# Nanobody recognition of a virion structural protein

The target is a virion structural protein, or possibly one domain of it. Its binding site combines a loop with neighbouring strands and is largely nonpolar. The binder is a nanobody of 126 residues.

Target sequence: MAVGPYVTRATQMVDGGLALPAYDYVSNTYTGTNLTQSVYKLGGASGTTVATATMTYDSNDNLLTLTLE

Starting nanobody: EVQLLESGGGLVQAGDSLRLSCAASGRTLGIVVTGWFRQAPGKEREFVAAILEILDITYYADSVKGRFTISRDNAKNTVYLQMNSLKPEDTAIYYCAAAREFSYLEFILRGEADYWGQGTQVTVSS

Here is the predicted structure of the unmutated complex.
């Protein structure tokens, strides 16, 4: 099973709405098929982390929690 | 401090549509879930719908599925509840609620949130 970090880059600067400051890069981590972490950055992959979202799931892969740092 | 302001309530007839708005102001950065609850006279407050900010996930109470749609304006601190095919049993005060952490158990099942609006009355006559 492919488990581990997986990186997705935003194509342009994105306003983060209510939850997030502006960002232009996101690094996603999956456990199995579940997204378990997204790290948001401003300044590309080497930029400053502006937020980290963490997700947990129940045994049926339904989202149980979402927290933001 | 976050303030939630509901609008769009009113008196309508069964079968009509109505759209509620929840405008958030203040220190909104970090809100990850916004939703709607309602309370009819003599009844407990109940969950209606919720939308997550970071994920494209929505939740609906069974009693409103297929009739109500929660959405978010792409430029805004505003969440909407479109209510179609309204019934007299939808009569209630509708409250906007928001939280900085999402837990299905706490937010949806227990109705626990960090911020609450003052509510807007929706009355559906037969």

The site runs along the target's Gly16 to Pro21 loop and its Asn62 to Leu68 stretch, with Met55 and Asp58 nearby. Numbering is sequential along each chain and follows no antibody scheme. All structures and outcomes here are computed predictions, not measurements.

Each variant is compared with the reference, the best design so far. Swapped residues belong to the binder, and the residues they touch belong to the target.

## 1. Positions 29, 54 and 103

The first variant changes leucine 29 to phenylalanine, isoleucine 54 to arginine and serine 103 to glycine. Leu29 rests on Leu20 and Pro21, Ile54 lies against Ala19, Leu20, Leu66 and Leu68, and Ser103 grazes Leu64 and Thr65. Compared with the reference, these swaps are predicted to reduce affinity sharply. No reliable pose emerges. Arginine's charge among leucines is a plausible cause, though it is not tested alone.

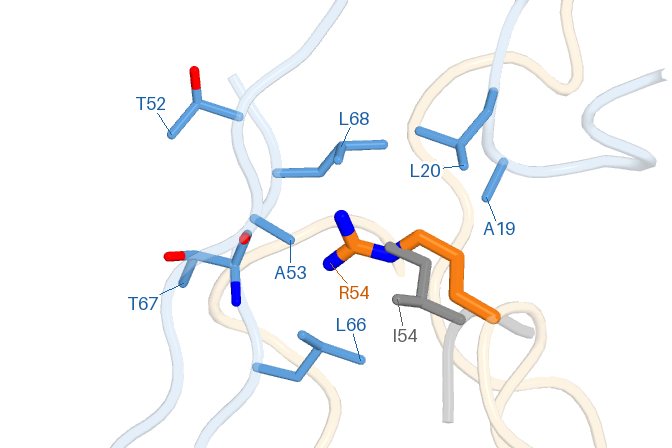
Isoleucine 54 to arginine, overlaid on the earlier pose near Ala19, Leu20, Leu66 and Leu68, with the old side chain gray, the new one orange and target residues blue. These views use one predicted model apiece and draw its polar contacts as dashes; only those that persist from model to model count as bonds in the text.

## 2. Position 34

Threonine 34 to valine alters a CDR1 residue that only brushes Leu18. Versus the reference, the variant is predicted to bind better, and it takes over that role. Val34 is equally peripheral, while the binder's Leu55 gains Leu66 and its Glu53 loses Ala19. Trading a hydroxyl for a methyl may settle the loop, but direct contacts do not explain the gain.

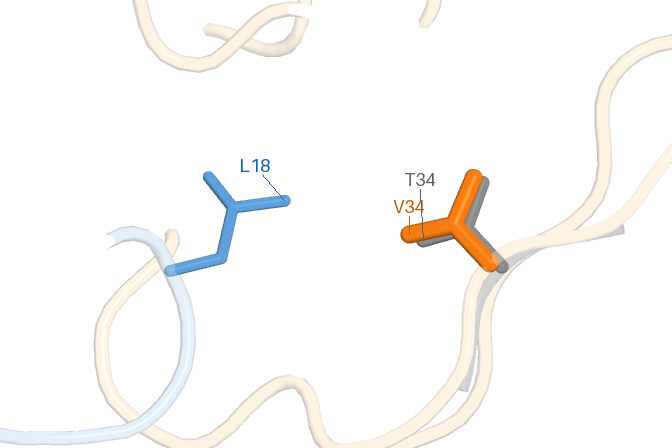
Threonine 34 to valine, beside target Leu18.

## 3. Positions 29, 57 and 108

This variant changes leucine 29 to proline, isoleucine 57 to lysine and isoleucine 108 to leucine. Leu29 covers Leu20 and Pro21, Ile57 touches Leu63, and Ile108 has no lasting contact. With these swaps in place, predicted binding rises, and all three carry forward. Pro29 merely grazes Leu18 and Ala19, and the other two make no stable contact. Proline may stiffen CDR1 usefully, but the credit cannot be assigned.

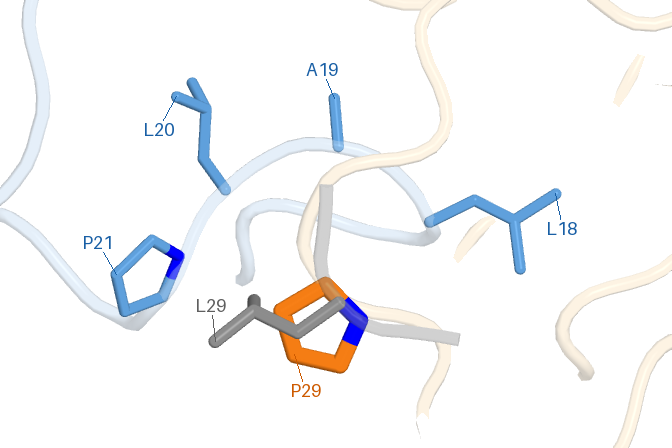
Leucine 29 to proline, with target residues Leu18 to Pro21.

## 4. Positions 56, 102 and 104

The swaps are aspartate 56 to arginine, phenylalanine 102 to aspartate and tyrosine 104 to serine. Asp56 has no regular partner. Phe102 lies on Leu63, Thr65 and Leu66, Tyr104 lies on Leu64, and both hydrogen-bond to the target backbone. Under these swaps, modelled binding is far worse, with no credible pose. Removing both rings and placing a carboxylate on nonpolar surface probably undermines CDR3's hold.

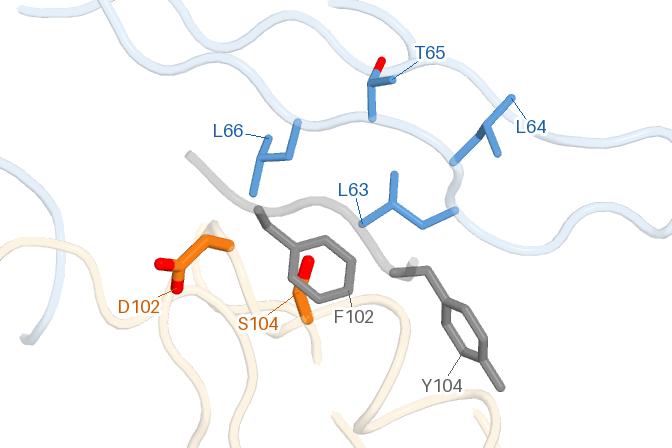
Phenylalanine 102 to aspartate and tyrosine 104 to serine, with target residues Leu63 to Leu66.

## 5. Positions 28, 52, 55 and 101

Here threonine 28 goes to serine, leucine 52 to phenylalanine, leucine 55 to lysine and glutamate 101 to aspartate. The old residues respectively touch Leu18, graze Leu63 and Leu66, cover Met55 and Leu66, and meet Thr67. Compared with the reference, the set is predicted to reduce affinity greatly.

Phe52 packs more closely, Lys55 hydrogen-bonds to Tyr57 and Asp101 keeps Thr67. However, Ser28 barely reaches Leu18, and the binder's Ile54 loses Ala19 and Leu68. The lost nonpolar packing may outweigh the new contacts.

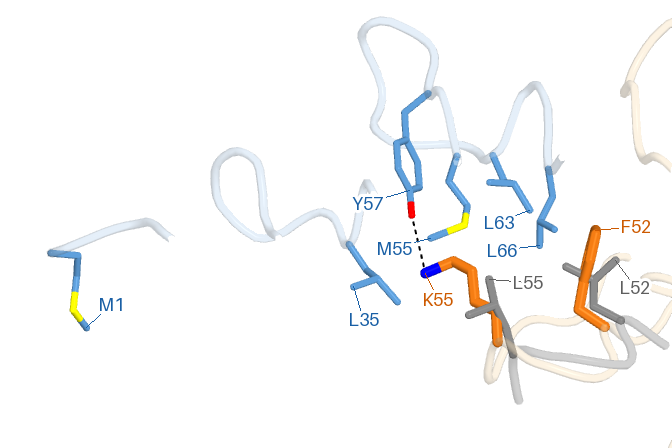
Leucine 55 to lysine and leucine 52 to phenylalanine, near target Met55, Tyr57, Leu63 and Leu66.

## 6. Position 53

Glutamate 53 to leucine replaces a CDR2 residue that leans on Leu18. Versus the reference, the variant is predicted to bind about equally well, and it is not kept. Leu53 makes the same contact, while the binder's Ile31 loses a backbone hydrogen bond to Ala19. Glutamate's methylene groups may already supply what this spot needs.

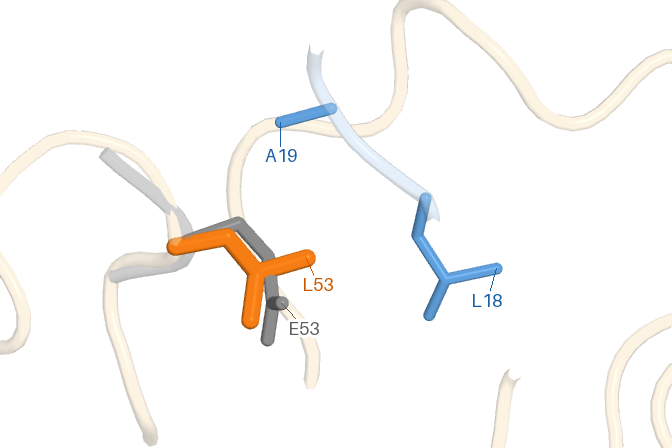
Glutamate 53 to leucine, beside target Leu18 and Ala19.

## 7. Positions 53, 104 and 112

Glutamate 53 to leucine returns, with tyrosine 104 to arginine and glutamate 112 to leucine. Glu53 touches Leu18, Tyr104 holds Leu64 by packing and a backbone bond, and Glu112 has no steady partner. With these swaps in place, predicted binding stays roughly level, so the reference stands.

Arg104 keeps the Leu64 contacts and adds a salt bridge to Asp58 and a hydrogen bond to the Leu63 backbone. The cost of stripping water from the charges may offset this, as may the binder's loss of the Ile31 bond to Ala19 and the Ile54 contact with Leu68.

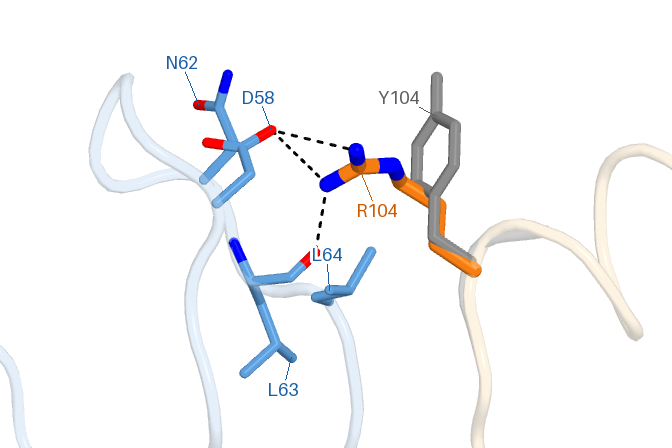
Tyrosine 104 to arginine, with target Asp58, Asn62, Leu63 and Leu64.

## 8. Positions 29, 54, 56 and 108

This variant changes proline 29 to leucine, isoleucine 54 to leucine, aspartate 56 to glycine and leucine 108 to isoleucine. Pro29 skims Leu18 and Ala19, Ile54 sits against Ala19, Leu20, Leu66 and Leu68, and the others lack stable contacts. Under these swaps, computed binding is worse. Leu29 regains Leu20 and Pro21, but Leu54 misses Leu68 and the binder's framework loses contacts with Gly17 and Leu18. Altered loop shapes may be responsible.

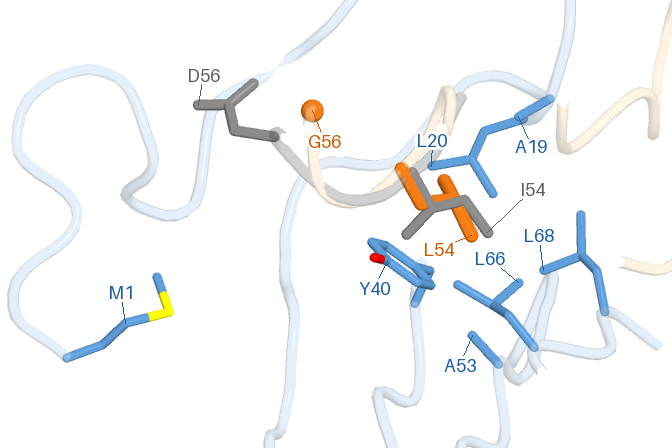
Isoleucine 54 to leucine and aspartate 56 to glycine, near target Ala19, Leu20, Leu66 and Leu68.

## 9. Position 30

Glycine 30 to glutamate adds a side chain where CDR1 forms backbone hydrogen bonds with Leu18 and Ala19. Compared with the reference, the swap is predicted to reduce affinity. Both bonds disappear, and Glu30 only brushes Leu18, Ala19 and Leu68. Glycine's small size and flexibility probably let the two backbones meet.

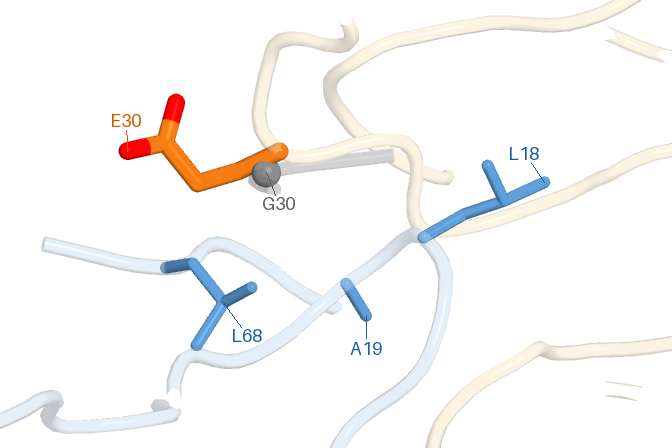
Glycine 30 to glutamate, with target Leu18, Ala19 and Leu68.

## 10. Positions 28, 54, 55 and 59

The swaps are threonine 28 to isoleucine, isoleucine 54 to leucine, leucine 55 to proline and tyrosine 59 to valine. Thr28 touches Leu18, Ile54 and Leu55 cover the patch around Leu66, and Tyr59 grazes Leu63. Versus the reference, the variant is predicted to bind far worse, and it finds no dependable pose. Proline could distort CDR2, although any of the swaps may contribute.

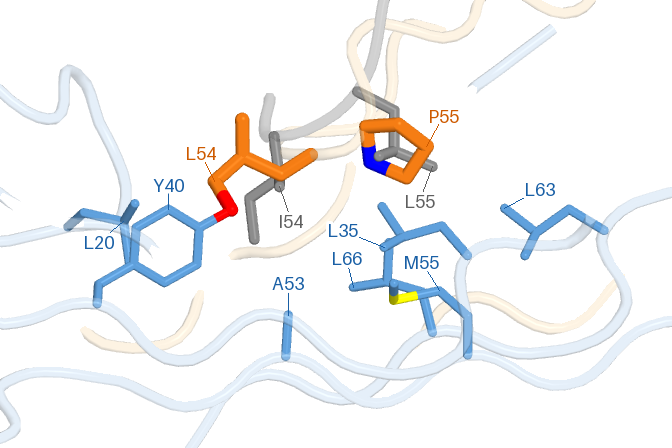
Isoleucine 54 to leucine and leucine 55 to proline, near target Leu20, Met55, Leu63 and Leu66.

## 11. Positions 29, 54, 103 and 104

Proline 29 to leucine and isoleucine 54 to leucine now join serine 103 to threonine and tyrosine 104 to arginine. Pro29 skims Leu18 and Ala19, Ile54 spans Ala19, Leu20, Leu66 and Leu68, Ser103 grazes Leu64 and Thr65, and Tyr104 holds Leu64. With these swaps in place, predicted binding falls.

Leu29 reaches Leu20 and Pro21, Leu54 keeps isoleucine's partners, Thr103 meets Thr65 and Arg104 pairs with Asp58. Despite a few losses elsewhere, the contacts give no clear explanation. The two leucine swaps also appear in variant 8, which makes them suspect without separating them.

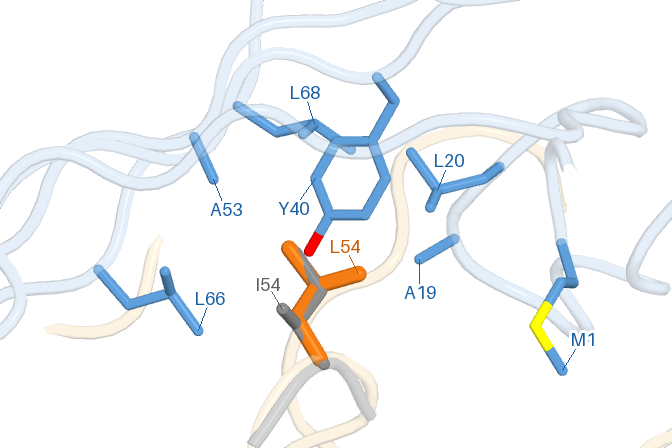
Isoleucine 54 to leucine, among target Ala19, Leu20, Leu66 and Leu68.

## 12. Positions 30, 55, 101 and 102

Here glycine 30 goes to phenylalanine, leucine 55 to tyrosine, glutamate 101 to phenylalanine and phenylalanine 102 to threonine. Gly30 bonds to Leu18 and Ala19, Leu55 covers Met55 and Leu66, Glu101 touches Thr67, and Phe102 spans Leu63, Thr65 and Leu66. Under these swaps, modelled binding is much worse, and no trustworthy pose remains. Crowding at position 30 and losing the ring at 102 are both plausible causes.

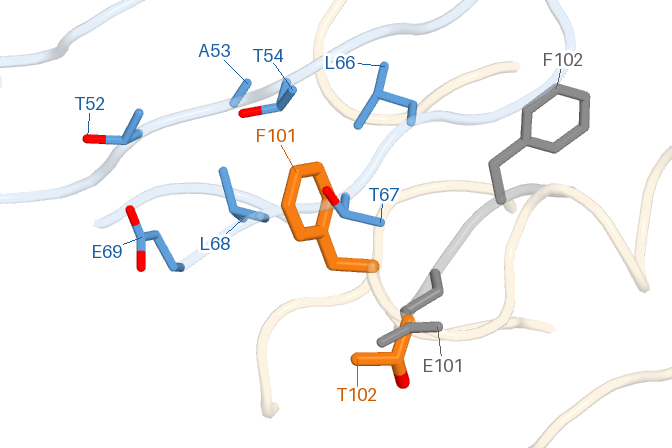
Phenylalanine 102 to threonine and glutamate 101 to phenylalanine, overlaid on the earlier pose near target Leu66, Thr67 and Leu68.

## 13. Position 102

Phenylalanine 102 to leucine replaces the ring lying across Leu63, Thr65 and Leu66. Compared with the reference, this single swap is predicted to reduce affinity severely. Leu102 keeps both leucine contacts and the backbone bond to Leu66, but loses Thr65. Nonpolar character alone seems insufficient, and the broad, flat ring probably matters.

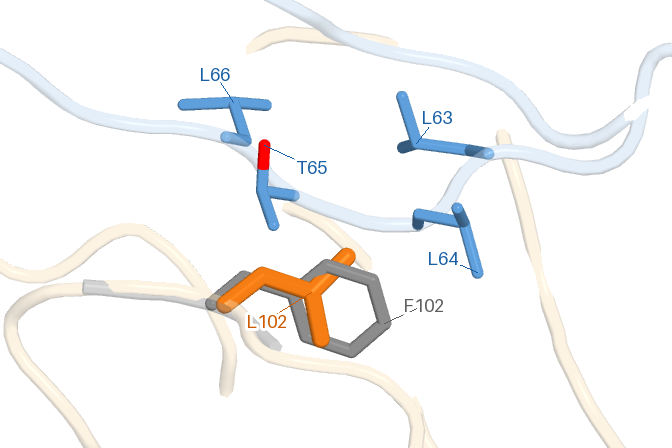
Phenylalanine 102 to leucine, with target residues Leu63 to Leu66.

## 14. Positions 53, 104, 109 and 112

This variant combines glutamate 53 to leucine, tyrosine 104 to arginine, leucine 109 to asparagine and glutamate 112 to leucine. Glu53 touches Leu18 and Tyr104 holds Leu64, while the other two have no lasting contact. Versus the reference, it is predicted to bind better, and all four swaps carry forward.

Leu53 covers Leu18 and Ala19, Arg104 pairs with Asp58, and the binder's Pro29 settles onto Leu20 and Pro21. Only Asn109 distinguishes this design from variant 7, so it appears to tip the balance. Lacking a stable target contact, it may act through the shape of CDR3.

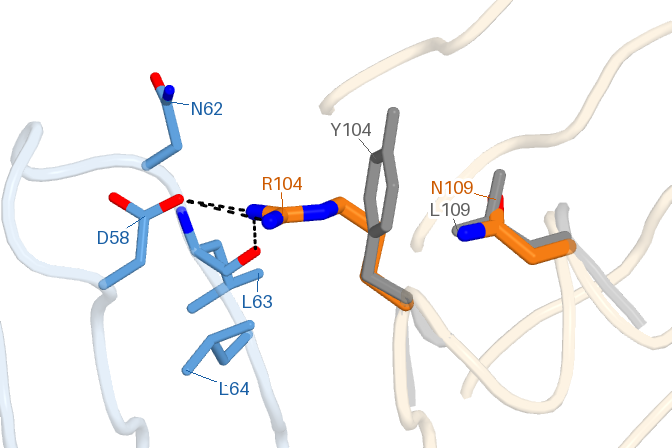
Tyrosine 104 to arginine and leucine 109 to asparagine, with target Asp58, Asn62, Leu63 and Leu64.

## 15. Position 102

Phenylalanine 102 to valine shrinks the side chain covering Leu63, Thr65 and Leu66. With valine in place, predicted binding falls steeply. Val102 retains only Leu66, including the backbone bond. The binder's Leu52 and Leu55 pick up Leu63, but apparently cannot make up for the missing ring.

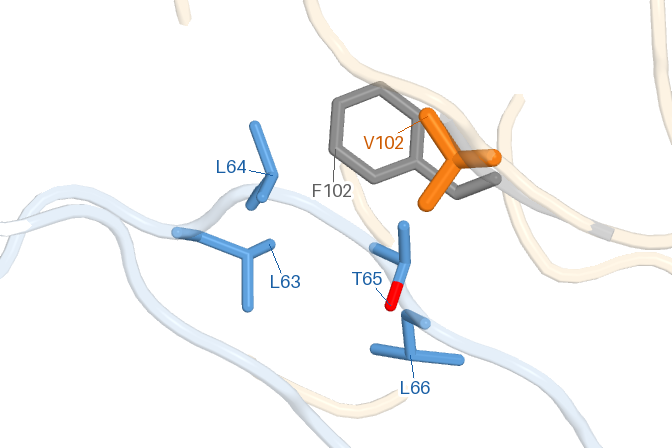
Phenylalanine 102 to valine, with target residues Leu63 to Leu66.

## 16. Positions 30, 54 and 102

The swaps are glycine 30 to glutamine, isoleucine 54 to leucine and phenylalanine 102 to alanine. Gly30 bonds to Leu18 and Ala19, Ile54 touches Ala19, Leu20 and Leu66, and Phe102 covers Leu63, Thr65 and Leu66. Under these swaps, computed binding is far worse, with no convincing pose. This fits the single swaps at 30 and 102, and suggests that both footholds are disturbed.

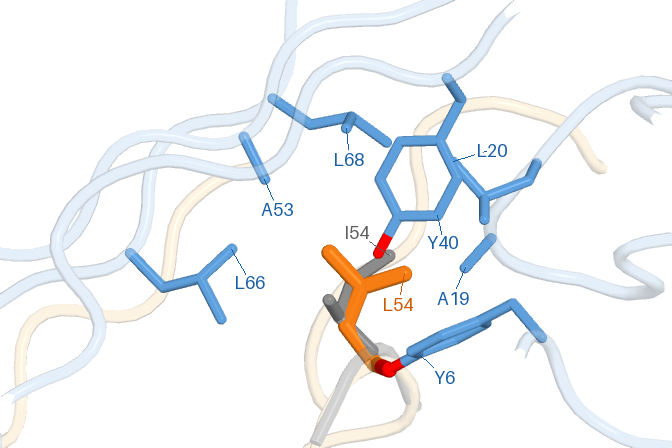
Isoleucine 54 to leucine, near target Ala19, Leu20, Leu66 and Leu68.

## 17. Positions 29, 52, 101 and 104

Here proline 29 goes to serine, leucine 52 to isoleucine, glutamate 101 to glycine and arginine 104 to glutamine. Pro29 rests on Ala19 to Pro21, Leu52 grazes Leu63, Glu101 touches Thr67, and Arg104 engages Asp58, Leu63 and Leu64. Compared with the reference, the set is predicted to reduce affinity. Ser29, Ile52 and Gly101 make only glancing contacts, and neutral Gln104 keeps Leu64 but loses the salt bridge. Several small losses probably add up.

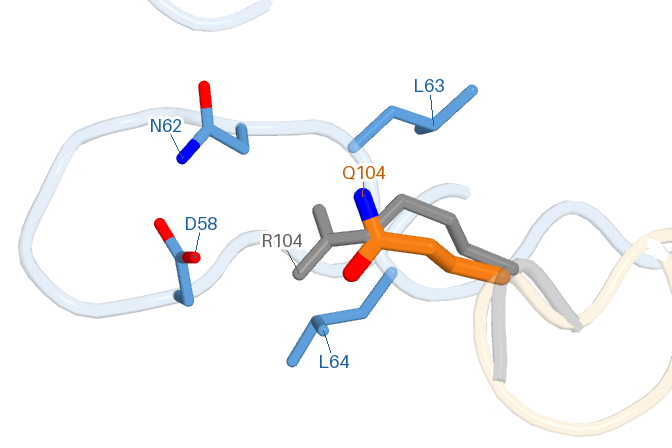
Arginine 104 to glutamine, with target Asp58, Asn62, Leu63 and Leu64.

## 18. Position 28

Threonine 28 to aspartate changes a residue that presses on Leu18. Versus the reference, the variant is predicted to bind far worse. The pose shifts, Asp28 barely reaches Gly17, and the binder's Gly30 loses both backbone bonds. A carboxylate beside the target's leucine probably dislodges CDR1.

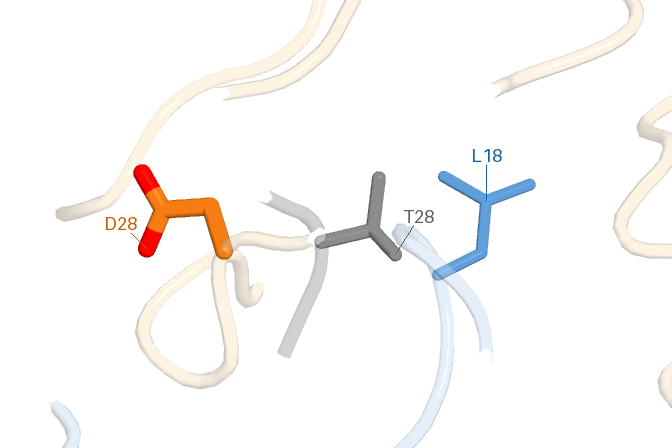
Threonine 28 to aspartate, beside target Leu18.

## 19. Position 55

Leucine 55 to tryptophan enlarges a CDR2 side chain that rests on Leu66. With tryptophan in place, predicted binding falls. Trp55 reaches Leu35, Met55 and Leu63 but leaves Leu66, and the binder's Ile54 loses Ala19. The bulky ring may gain peripheral contact at the expense of the central fit.

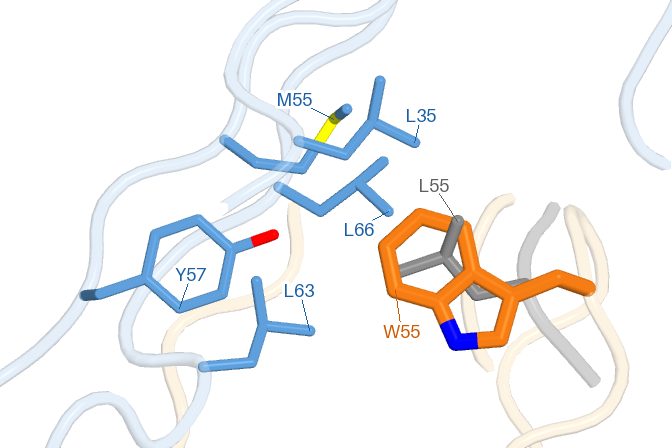
Leucine 55 to tryptophan, near target Leu35, Met55, Leu63 and Leu66.

## The resulting design and what the target favors

The best design is variant 14, which has a confidently modelled interface and is predicted to bind far better than the starting nanobody. It carries Pro29, Val34, Leu53, Lys57, Leu108, Arg104, Asn109 and Leu112.

Final sequence: EVQLLESGGGLVQAGDSLRLSCAASGRTPGIVVVGWFRQAPGKEREFVAAILLILDKTYYADSVKGRFTISRDNAKNTVYLQMNSLKPEDTAIYYCAAAREFSRLEFLNRGLADYWGQGTQVTVSS

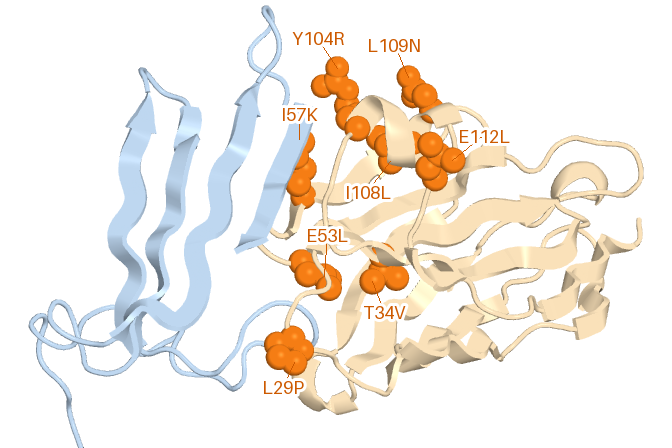
The whole final complex, with the target pale blue, the binder pale orange and side chains that differ from the start as orange spheres.

The predictions favor a binder that pairs backbones with the target in two places and packs nonpolar side chains between them. In CDR1, Thr28 rests on the target's Leu18, and Gly30 allows hydrogen bonds to Leu18 and Ala19. In CDR3, Phe102 bonds to the target's Leu66 and lays its ring across the strand, a role no smaller replacement tried can fill. Between them, the binder's Val32, Ile54 and Leu55 supply aliphatic packing around the target's Leu66, though Ile54 is never swapped alone.

The predictions also favor valine at binder position 34 and, alongside its companion swaps, asparagine at 109, both probably acting indirectly. Pro29 and Arg104 belong to improved combinations, but neither shows a benefit in isolation. The changes to avoid in the binder are a negative charge at 28, a side chain at 30, extra bulk at 55 and loss of the ring at 102.